Mutating a minibinder for a Streptomyces DUF6461 protein

A tryptophan, with its broad ring and hydrogen-bonding nitrogen, stands out on one helix of the target, a DUF6461 domain-containing protein from Streptomyces.

Target sequence: MTYMKGRTPCEFLARLGVTRYPDQEGLRGLSLTRWTDPLDIEDHWQFIGATQVLGRDGPWSLAVELNGWIGDSSKYMEPVPTATRALSHYQNASGRTSFNWWTDSELRTTFEWPRKRRGSTPGDLVEVMQRVGFDLSLQGQEVGQPGRLALAEELSGVRVTAELLANSSYACWPW

Starting minibinder, 72 residues: SKELKNFLNDIVWIIAQFIADKEIEKELIEFSDDIVYELGIDTEEDVEKALKEKLEEKGVEDLIPLVEVDDN

Co-folded model of the target and the binder:
Amino acid sequence: MTYMKGRTPCEFLARLGVTRYPDQEGLRGLSLTRWTDPLDIEDHWQFIGATQVLGRDGPWSLAVELNGWIGDSSKYMEPVPTATRALSHYQNASGRTSFNWWTDSELRTTFEWPRKRRGSTPGDLVEVMQRVGFDLSLQGQEVGQPGRLALAEELSGVRVTAELLANSSYACWPW
Amino acid sequence: SKELKNFLNDIVWIIAQFIADKEIEKELIEFSDDIVYELGIDTEEDVEKALKEKLEEKGVEDLIPLVEVDDN
């Protein structure tokens, strides 16, 4: 999932350079659309949907990707969060996770393993990570995606729940 | 059907984002693969029912909204 401060769903998706599709209702509508879209017939079943959510300090856009990792790629994401903040967290089929924190198109902190942080300022999130329950000691247990959801909430004020994902209206794009 | 299997795959991967217990996550992924192909469940209503029952069995009922047809 990718969270973008201060941009509308359409503005966020337009910066990725994709063509807008009709809005879809709920996660079910988003999923069904990607299987019936004639533009994504064979090897491109990737879909991204975005909805507006309310964060601590104003509106954010939340993007959900079906079989996609655009928000985990610096190549696609670097030009997007200019003059603002973004974050993302992803999990692949083998259970590997990632978390990315952006300010003004700069990847400030990124990690797969919380103890092995990278980016221009890899220490910036340590206090917040510990506050939400990360144990950064060598003996610390991995908190998984629920821990990354909690970190995203602390940084943005956006609480992602099953109900939010199920019921949102999505601006959507095939990728 | 193919559409049901594809939908299941999308929804189960979203459900996995909320699960801390890797064994529960693995069981849900395996169950979704079995539902349409091996158990003979062939309608959206029956798939939804089977997933809801599985989520309840595993103690993750707060994820049920992800598998429902939402008409608010």
């Amino acid at each position: 999932m990718t969270y973008m401060k201060g941009r509308t769903p359409c503005e966020f998706l337009a910066r990725l350079g994709v063509t807008r599709y009709p809005d879809q209702e709920g996660l079910r509508g988003l999923s069904l659309t990607r299987w019936t879209d004639p533009l994504d017939i064979e090897d491109h079943w990737q879909f991204i949907g975005a909805t507006q959510v309310l964060g601590r300090d104003g509106p954010w856009s939340l993007a959900v990707e079906l079989n996609g990792w655009i928000g985990d790629s610096s190549k696609y994401m670097e030009p997007v969060p200019t003059a603002t903040r973004a974050l993302s967290h992803y999990q692949n089929a083998s259970g590997r996770t990632s978390f990315n924190w952006w300010t003004d198109s700069e990847l400030r902190t990124t990690f797969e393993w919380p103890r092995k942080r990278r980016g221009s300022t890899p220490g910036d999130l340590v206090e917040v990570m510990q506050r939400v329950g990360f144990d950064l000691s060598l003996q610390g247990q991995e908190v998984g995606q629920p821990g990354r959801l909690a970190l995203a909430e602390e940084l943005s004020g956006v609480r992602v729940t099953a109900e939010l994902l199920a019921n949102s209206s999505y601006a959507c794009w095939p990728w | 059907s193919k559409e049901l299997k594809n939908f299941l795959n999308d929804i189960v991967w979203i459900i996995a984002q909320f699960i801390a217990d890797k064994e529960i996550e693995k069981e849900l992924i395996e169950f979704s693969d079995d539902i349409v192909y091996e158990l003979g469940i062939d309608t959206e209503e029956d798939v939804e029912k089977a997933l809801k029952e599985k989520l309840e069995e595993k103690g993750v009922e707060d994820l049920i909204p992800l598998v429902e047809v939402d008409d608010n």

Nothing here comes from an experiment: all structures and effects on binding are computed. The starting design, for which no reliable placement on the target is found, is the first running best.

What does N6L+L66N do to the binder's affinity for the target?

Result: Nothing meaningful; predicted affinity holds steady. Binder helix 1 trades an amide for a hydrophobic side chain and helix 4 does the reverse, but the binder still has no dependable pose. Neither mutation is kept.

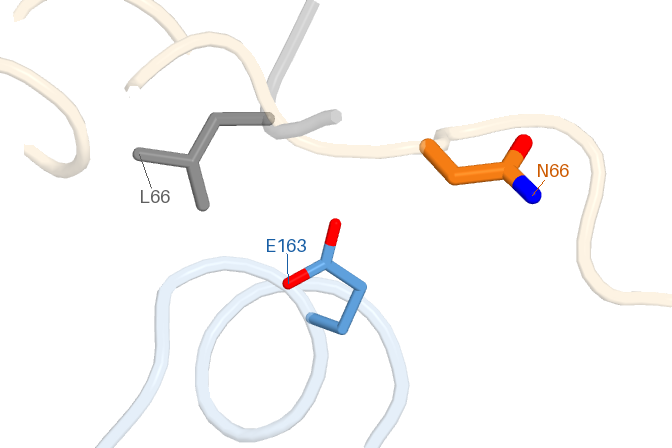
L66N near target Glu163, with the old binder laid onto the new pose; in close-ups the old side chain is gray, the new one orange and target residues blue. These views use one predicted model apiece and draw its polar contacts as dashes; the description keeps to bonds found in a majority of the models.

Is the E25Y+D70K design likely to gain or lose affinity?

Result: Likely neither, as modelled. Replacing acids with an aromatic ring in binder helix 2 and a positive charge in a loop leaves the placement uncertain. The starting design stays.

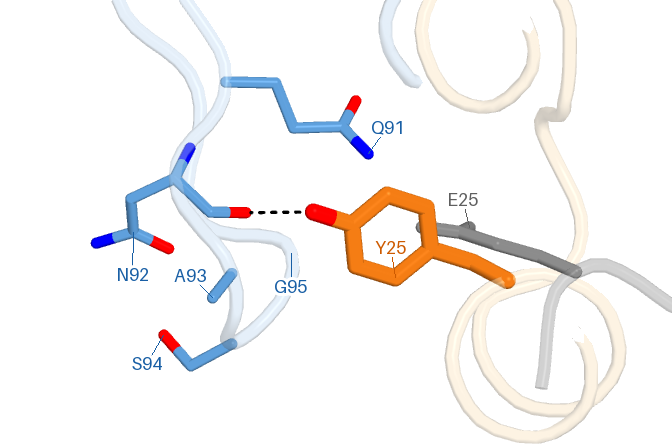
E25Y with target Gln91, Asn92, Ala93, Ser94 and Gly95.

Does N6W+D70N raise binding?

Result: It doesn't; predicted binding is flat. A bulky ring in binder helix 1 and a neutral amide in the loop yield no trustworthy contacts, and both are dropped.

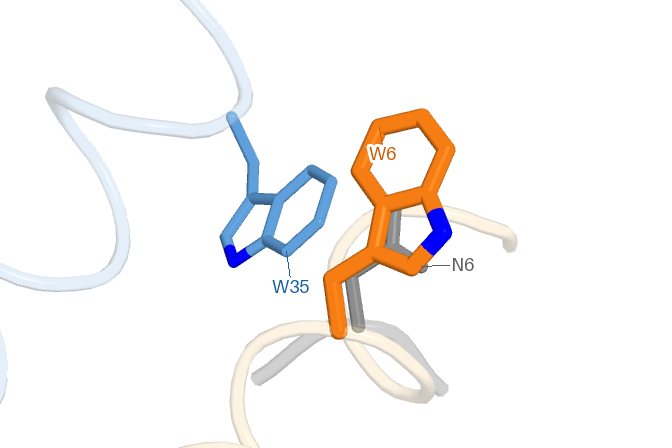
N6W with target Trp35.

Is the W13F design a better binder than the running best?

Result: No, they are predicted to be on par. The ring in binder helix 1 shrinks and loses its hydrogen-bond donor, with the pose unresolved either way. Trp13 stays.

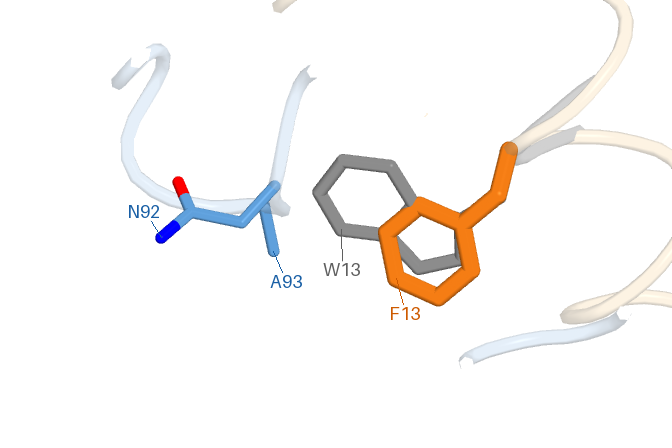
W13F with target Asn92 and Ala93.

What does I19V+E44L do to affinity?

Result: Computed affinity stays about the same. Trimming a binder loop residue and making a helix 3 position hydrophobic bring no defined interface, so neither carries forward.

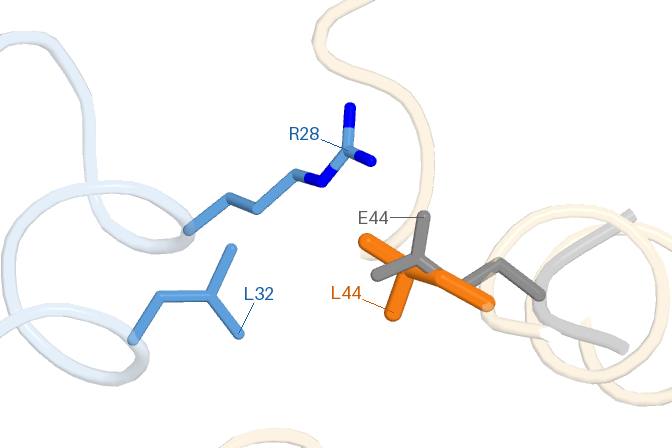
E44L with target Arg28 and Leu32.

Should A20P be expected to gain or lose affinity?

Result: Neither; affinity is expected to hold. Proline restricts the backbone of a binder loop, but how the proteins meet remains unclear, and Ala20 is retained.

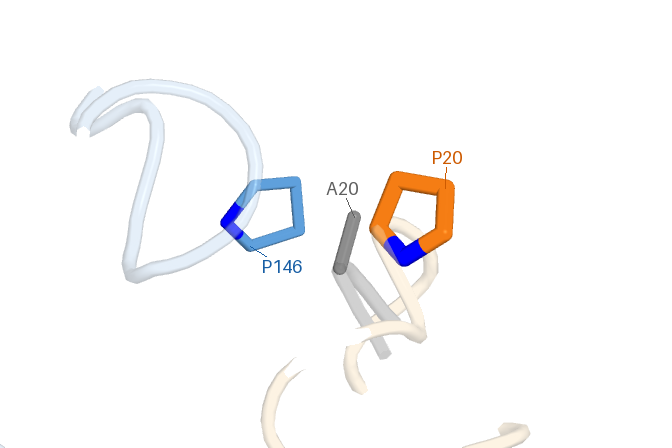
A20P with target Pro146.

Does F7V+D70S raise binding?

Result: It does, in the prediction, and this design becomes the running best. The binder now takes a credible pose, with Val7 in helix 1 resting against target Ser31 and Leu32. Binder Ser70 makes no lasting contact. A compact valine may let the helices approach where phenylalanine is too bulky, although neither mutation is tested alone.

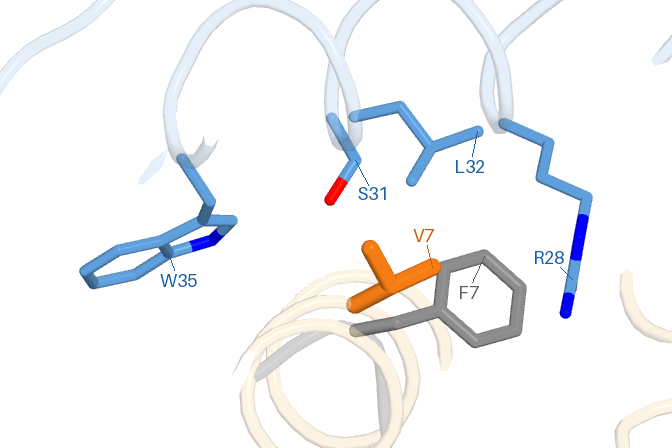
F7V with target Arg28, Ser31, Leu32 and Trp35.

Is the N6G+L66F design a better binder than the running best?

Result: Yes, it is predicted to be better, and both mutations are kept. Binder Asn6 lies against target Trp35, whereas Gly6 hydrogen-bonds to it through the backbone. In helix 4, binder Phe66 keeps the leucine's contacts with target Ala162 and Ala166 and adds Glu163, which binder Pro65 releases.

Elsewhere, binder Ile14, Phe18 and Tyr37 gain contact with target Leu165, Ala162 and Trp35, respectively. Removing a side chain may make room for the tryptophan while the new ring covers more of another target helix, but their shares cannot be separated.

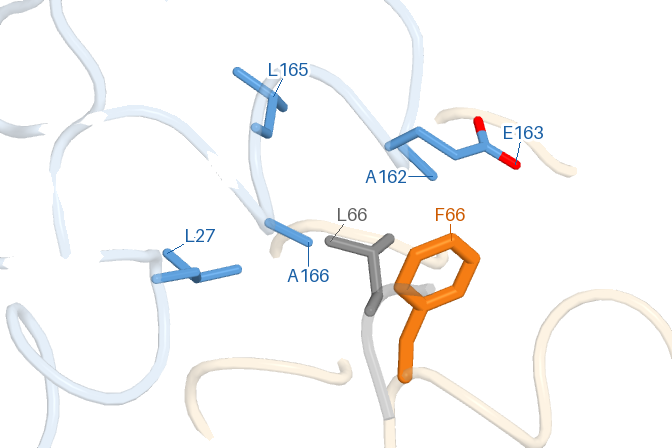
L66F with target Leu27, Ala162, Glu163, Leu165 and Ala166.

What does E25R do to affinity?

Result: It raises predicted affinity and is carried forward. In binder helix 2, Glu25 both touches and hydrogen-bonds to target Gln91. Arg25 keeps a hydrogen bond there but leans on target Gln145, and binder Lys22 comes to meet target Gly95. Longer reach, removal of a negative charge or both could account for the gain.

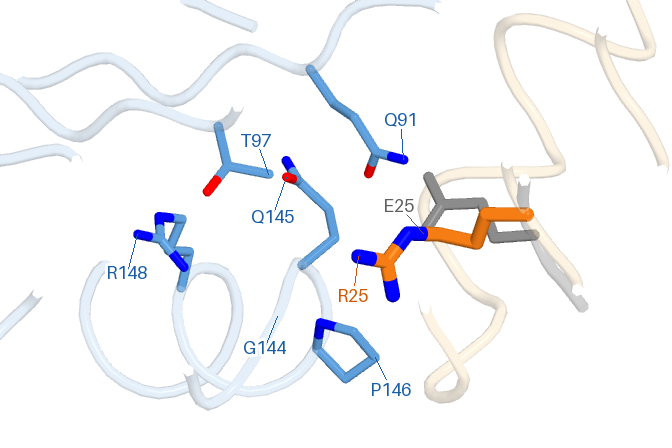
E25R with target Gln91, Gln145 and nearby residues.

Is W13F+F66L likely to gain or lose affinity?

Result: It is predicted to lose affinity and is set aside. Binder Trp13 spans target Trp69, Asn92 and Ala93, while the smaller Phe13 misses Ala93. Going back to leucine at binder position 66 gives up target Glu163. Binder Ile14, Phe18 and Lys22 also lose their respective contacts with target Leu165, Ala162 and Gly95.

A new salt bridge from binder Glu44 to target Arg28 and added packing by binder Pro65 apparently fail to compensate. The larger aromatics seem to seat the binder better, though either mutation could be responsible.

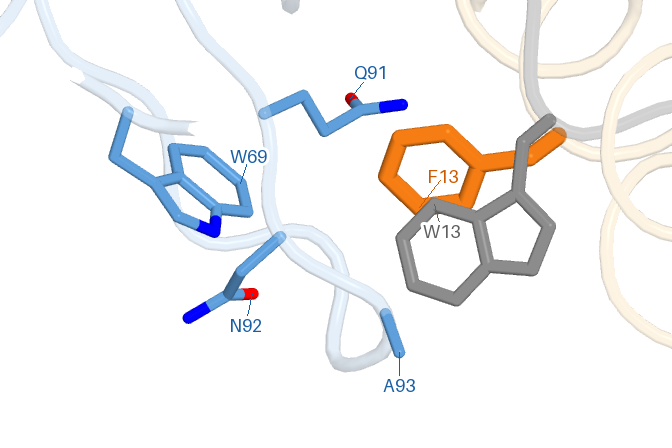
W13F with target Trp69, Gln91, Asn92 and Ala93.

Does V7A+D10A raise binding?

Result: It doesn't; predicted binding falls sharply, and the running best stands. Before the change, binder Val7 nestles against target Arg28, Ser31 and Leu32. Binder Asp10 hydrogen-bonds to target Ser31 and Trp35, forms a salt bridge with Arg34 and touches the target's Leu66. With two alanines, no reliable pose remains. Alanine cannot replace the carboxylate's polar bonds, a plausible cause, but the valine is lost at the same time.

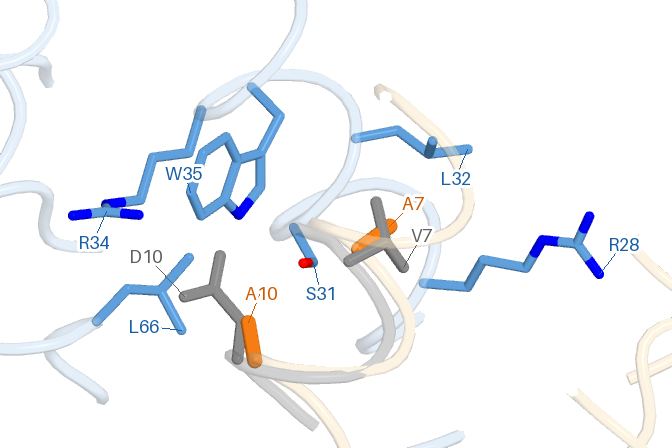
V7A+D10A with target Arg28, Ser31, Leu32, Arg34, Trp35 and Leu66.

Is the K26F+V69Q design a better binder than the running best?

Result: No, it is modelled as a much poorer one and is discarded. In binder helix 2, Phe26 presses on target Ala93, which Lys26 only grazes. Binder loop position 69 just brushes target Arg28 as either valine or glutamine.

Binder Ala16 and Gln17 gain hydrogen bonds to target Gln91, while binder Val7, Trp13 and Ile14 part from target Arg28, Asn92 and Leu165, respectively. This suggests a shifted interface, but the contacts do not explain so large a drop.

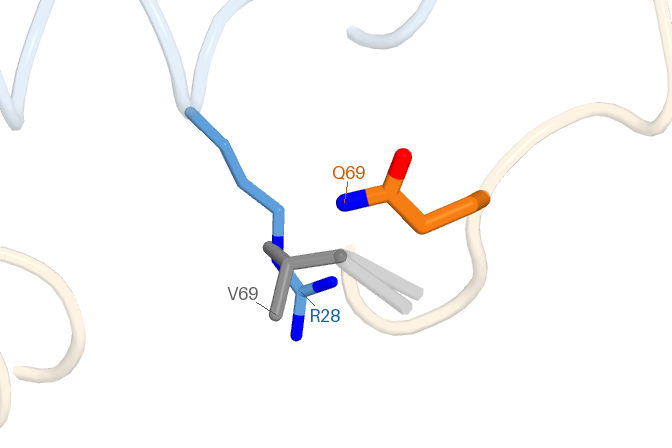
V69Q near target Arg28, with the old binder laid onto the new pose.

What does L4F+V7A do to affinity?

Result: It lowers computed affinity, so neither mutation is kept. Binder Leu4 skims target Arg28 and Leu32, and Phe4 skims only Arg28. Binder Ala7 still meets target Ser31 and Leu32 but no longer reaches Arg28. Alanine may fill this spot too poorly, though Phe4 could also contribute. The pose survives V7A here, which hints that losing Asp10 matters in the collapse of V7A+D10A.

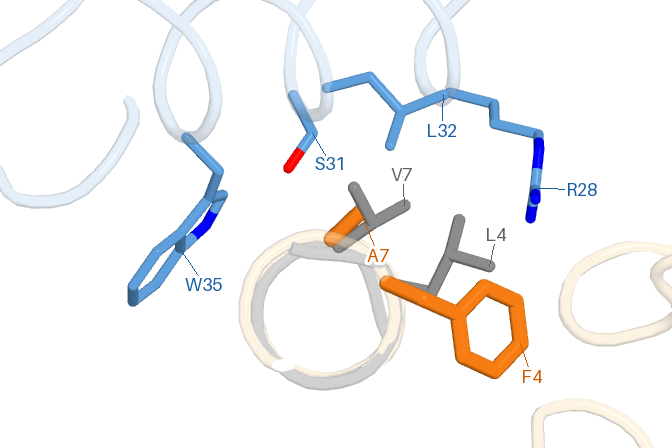
L4F+V7A with target Arg28, Ser31, Leu32 and Trp35.

Is I11L+R25Y likely to gain or lose affinity?

Result: It is expected to gain, and it becomes the running best. In helix 1, binder Leu11 keeps the isoleucine's contact with target Leu27 and adds Arg28, which binder Val7 lets go. Binder Tyr25 exchanges the arginine's contacts for hydrogen bonds to the backbone of target Gln91 and Asn92, and lies against Gln91 and Gly95.

A ring tipped with a hydroxyl seems suited to this accessible backbone, although the credit may be shared with Leu11. The same tyrosine brings no benefit in E25Y+D70K, perhaps because that binder lacks a settled pose.

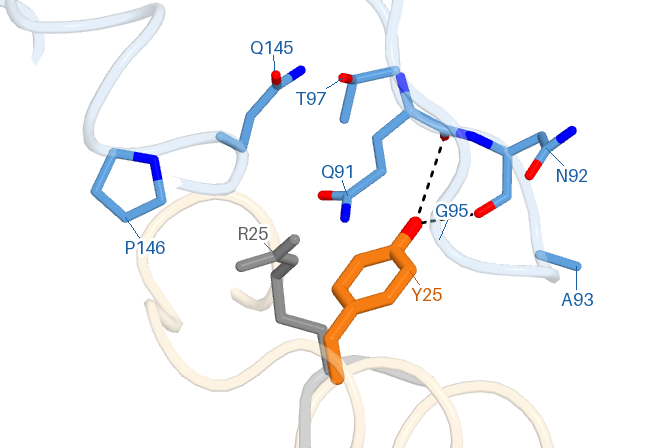
R25Y with target Gln91, Asn92, Gly95, Gln145 and nearby residues.

Does K26E raise binding?

Result: It doesn't; it greatly lowers predicted binding, and Lys26 stays. Both side chains rest on target Ser94, but neighbouring binder Tyr25 loses its hydrogen bond to the backbone of target Gln91. Reversing the charge may unsettle helix 2 against this region, though the contact change is modest for such a loss.

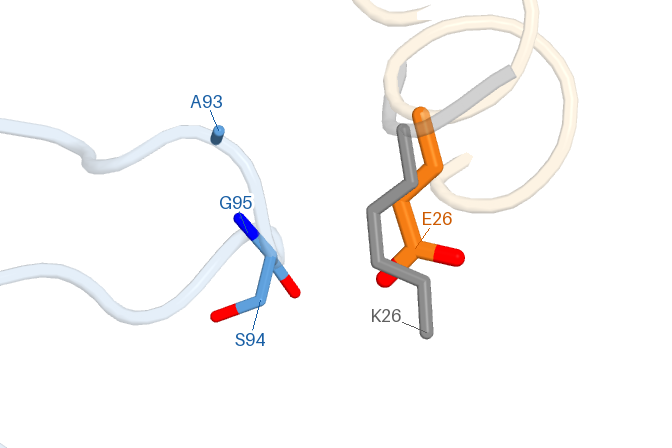
K26E with target Ala93, Ser94 and Gly95.

The best design overall carries N6G+F7V+I11L+E25Y+L66F+D70S. It has a confidently modelled interface and is predicted to bind far better than the start.

Final sequence: SKELKGVLNDLVWIIAQFIADKEIYKELIEFSDDIVYELGIDTEEDVEKALKEKLEEKGVEDLIPFVEVSDN

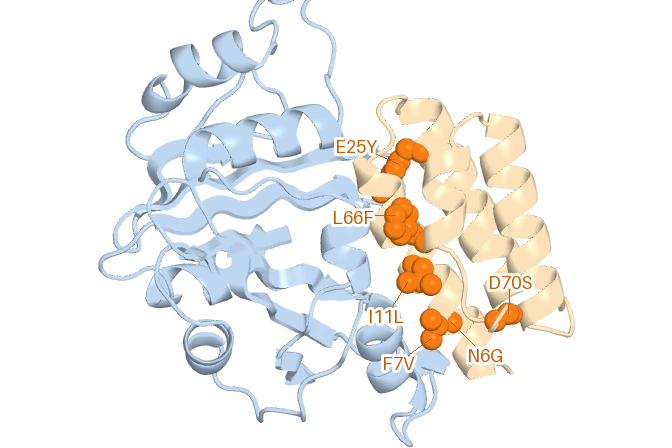
The whole final complex, with the target pale blue, the binder pale orange and side chains that differ from the start as orange spheres.

The predictions favor a binder whose helix 1 fits closely along the target helix bearing Trp35. That means glycine at position 6, a compact valine at 7, and Asp10 to bond with target Ser31, Arg34 and Trp35. Hydrophobic Leu11 and Ile14 cover target Leu27, while the binder's aromatic Phe18 and Phe66 cover the patch around target Ala162.

Along target Gln91 to Gly95, they favor a large ring at binder position 13, a hydrogen-bonding tyrosine at 25 and lysine at 26. The clearest thing to avoid is an acid at 25 or 26, since single mutations isolate both. Paired mutations also argue, less directly, against phenylalanine or alanine at 7, phenylalanine at 26, removing Asp10, and shrinking the aromatics at 13 and 66.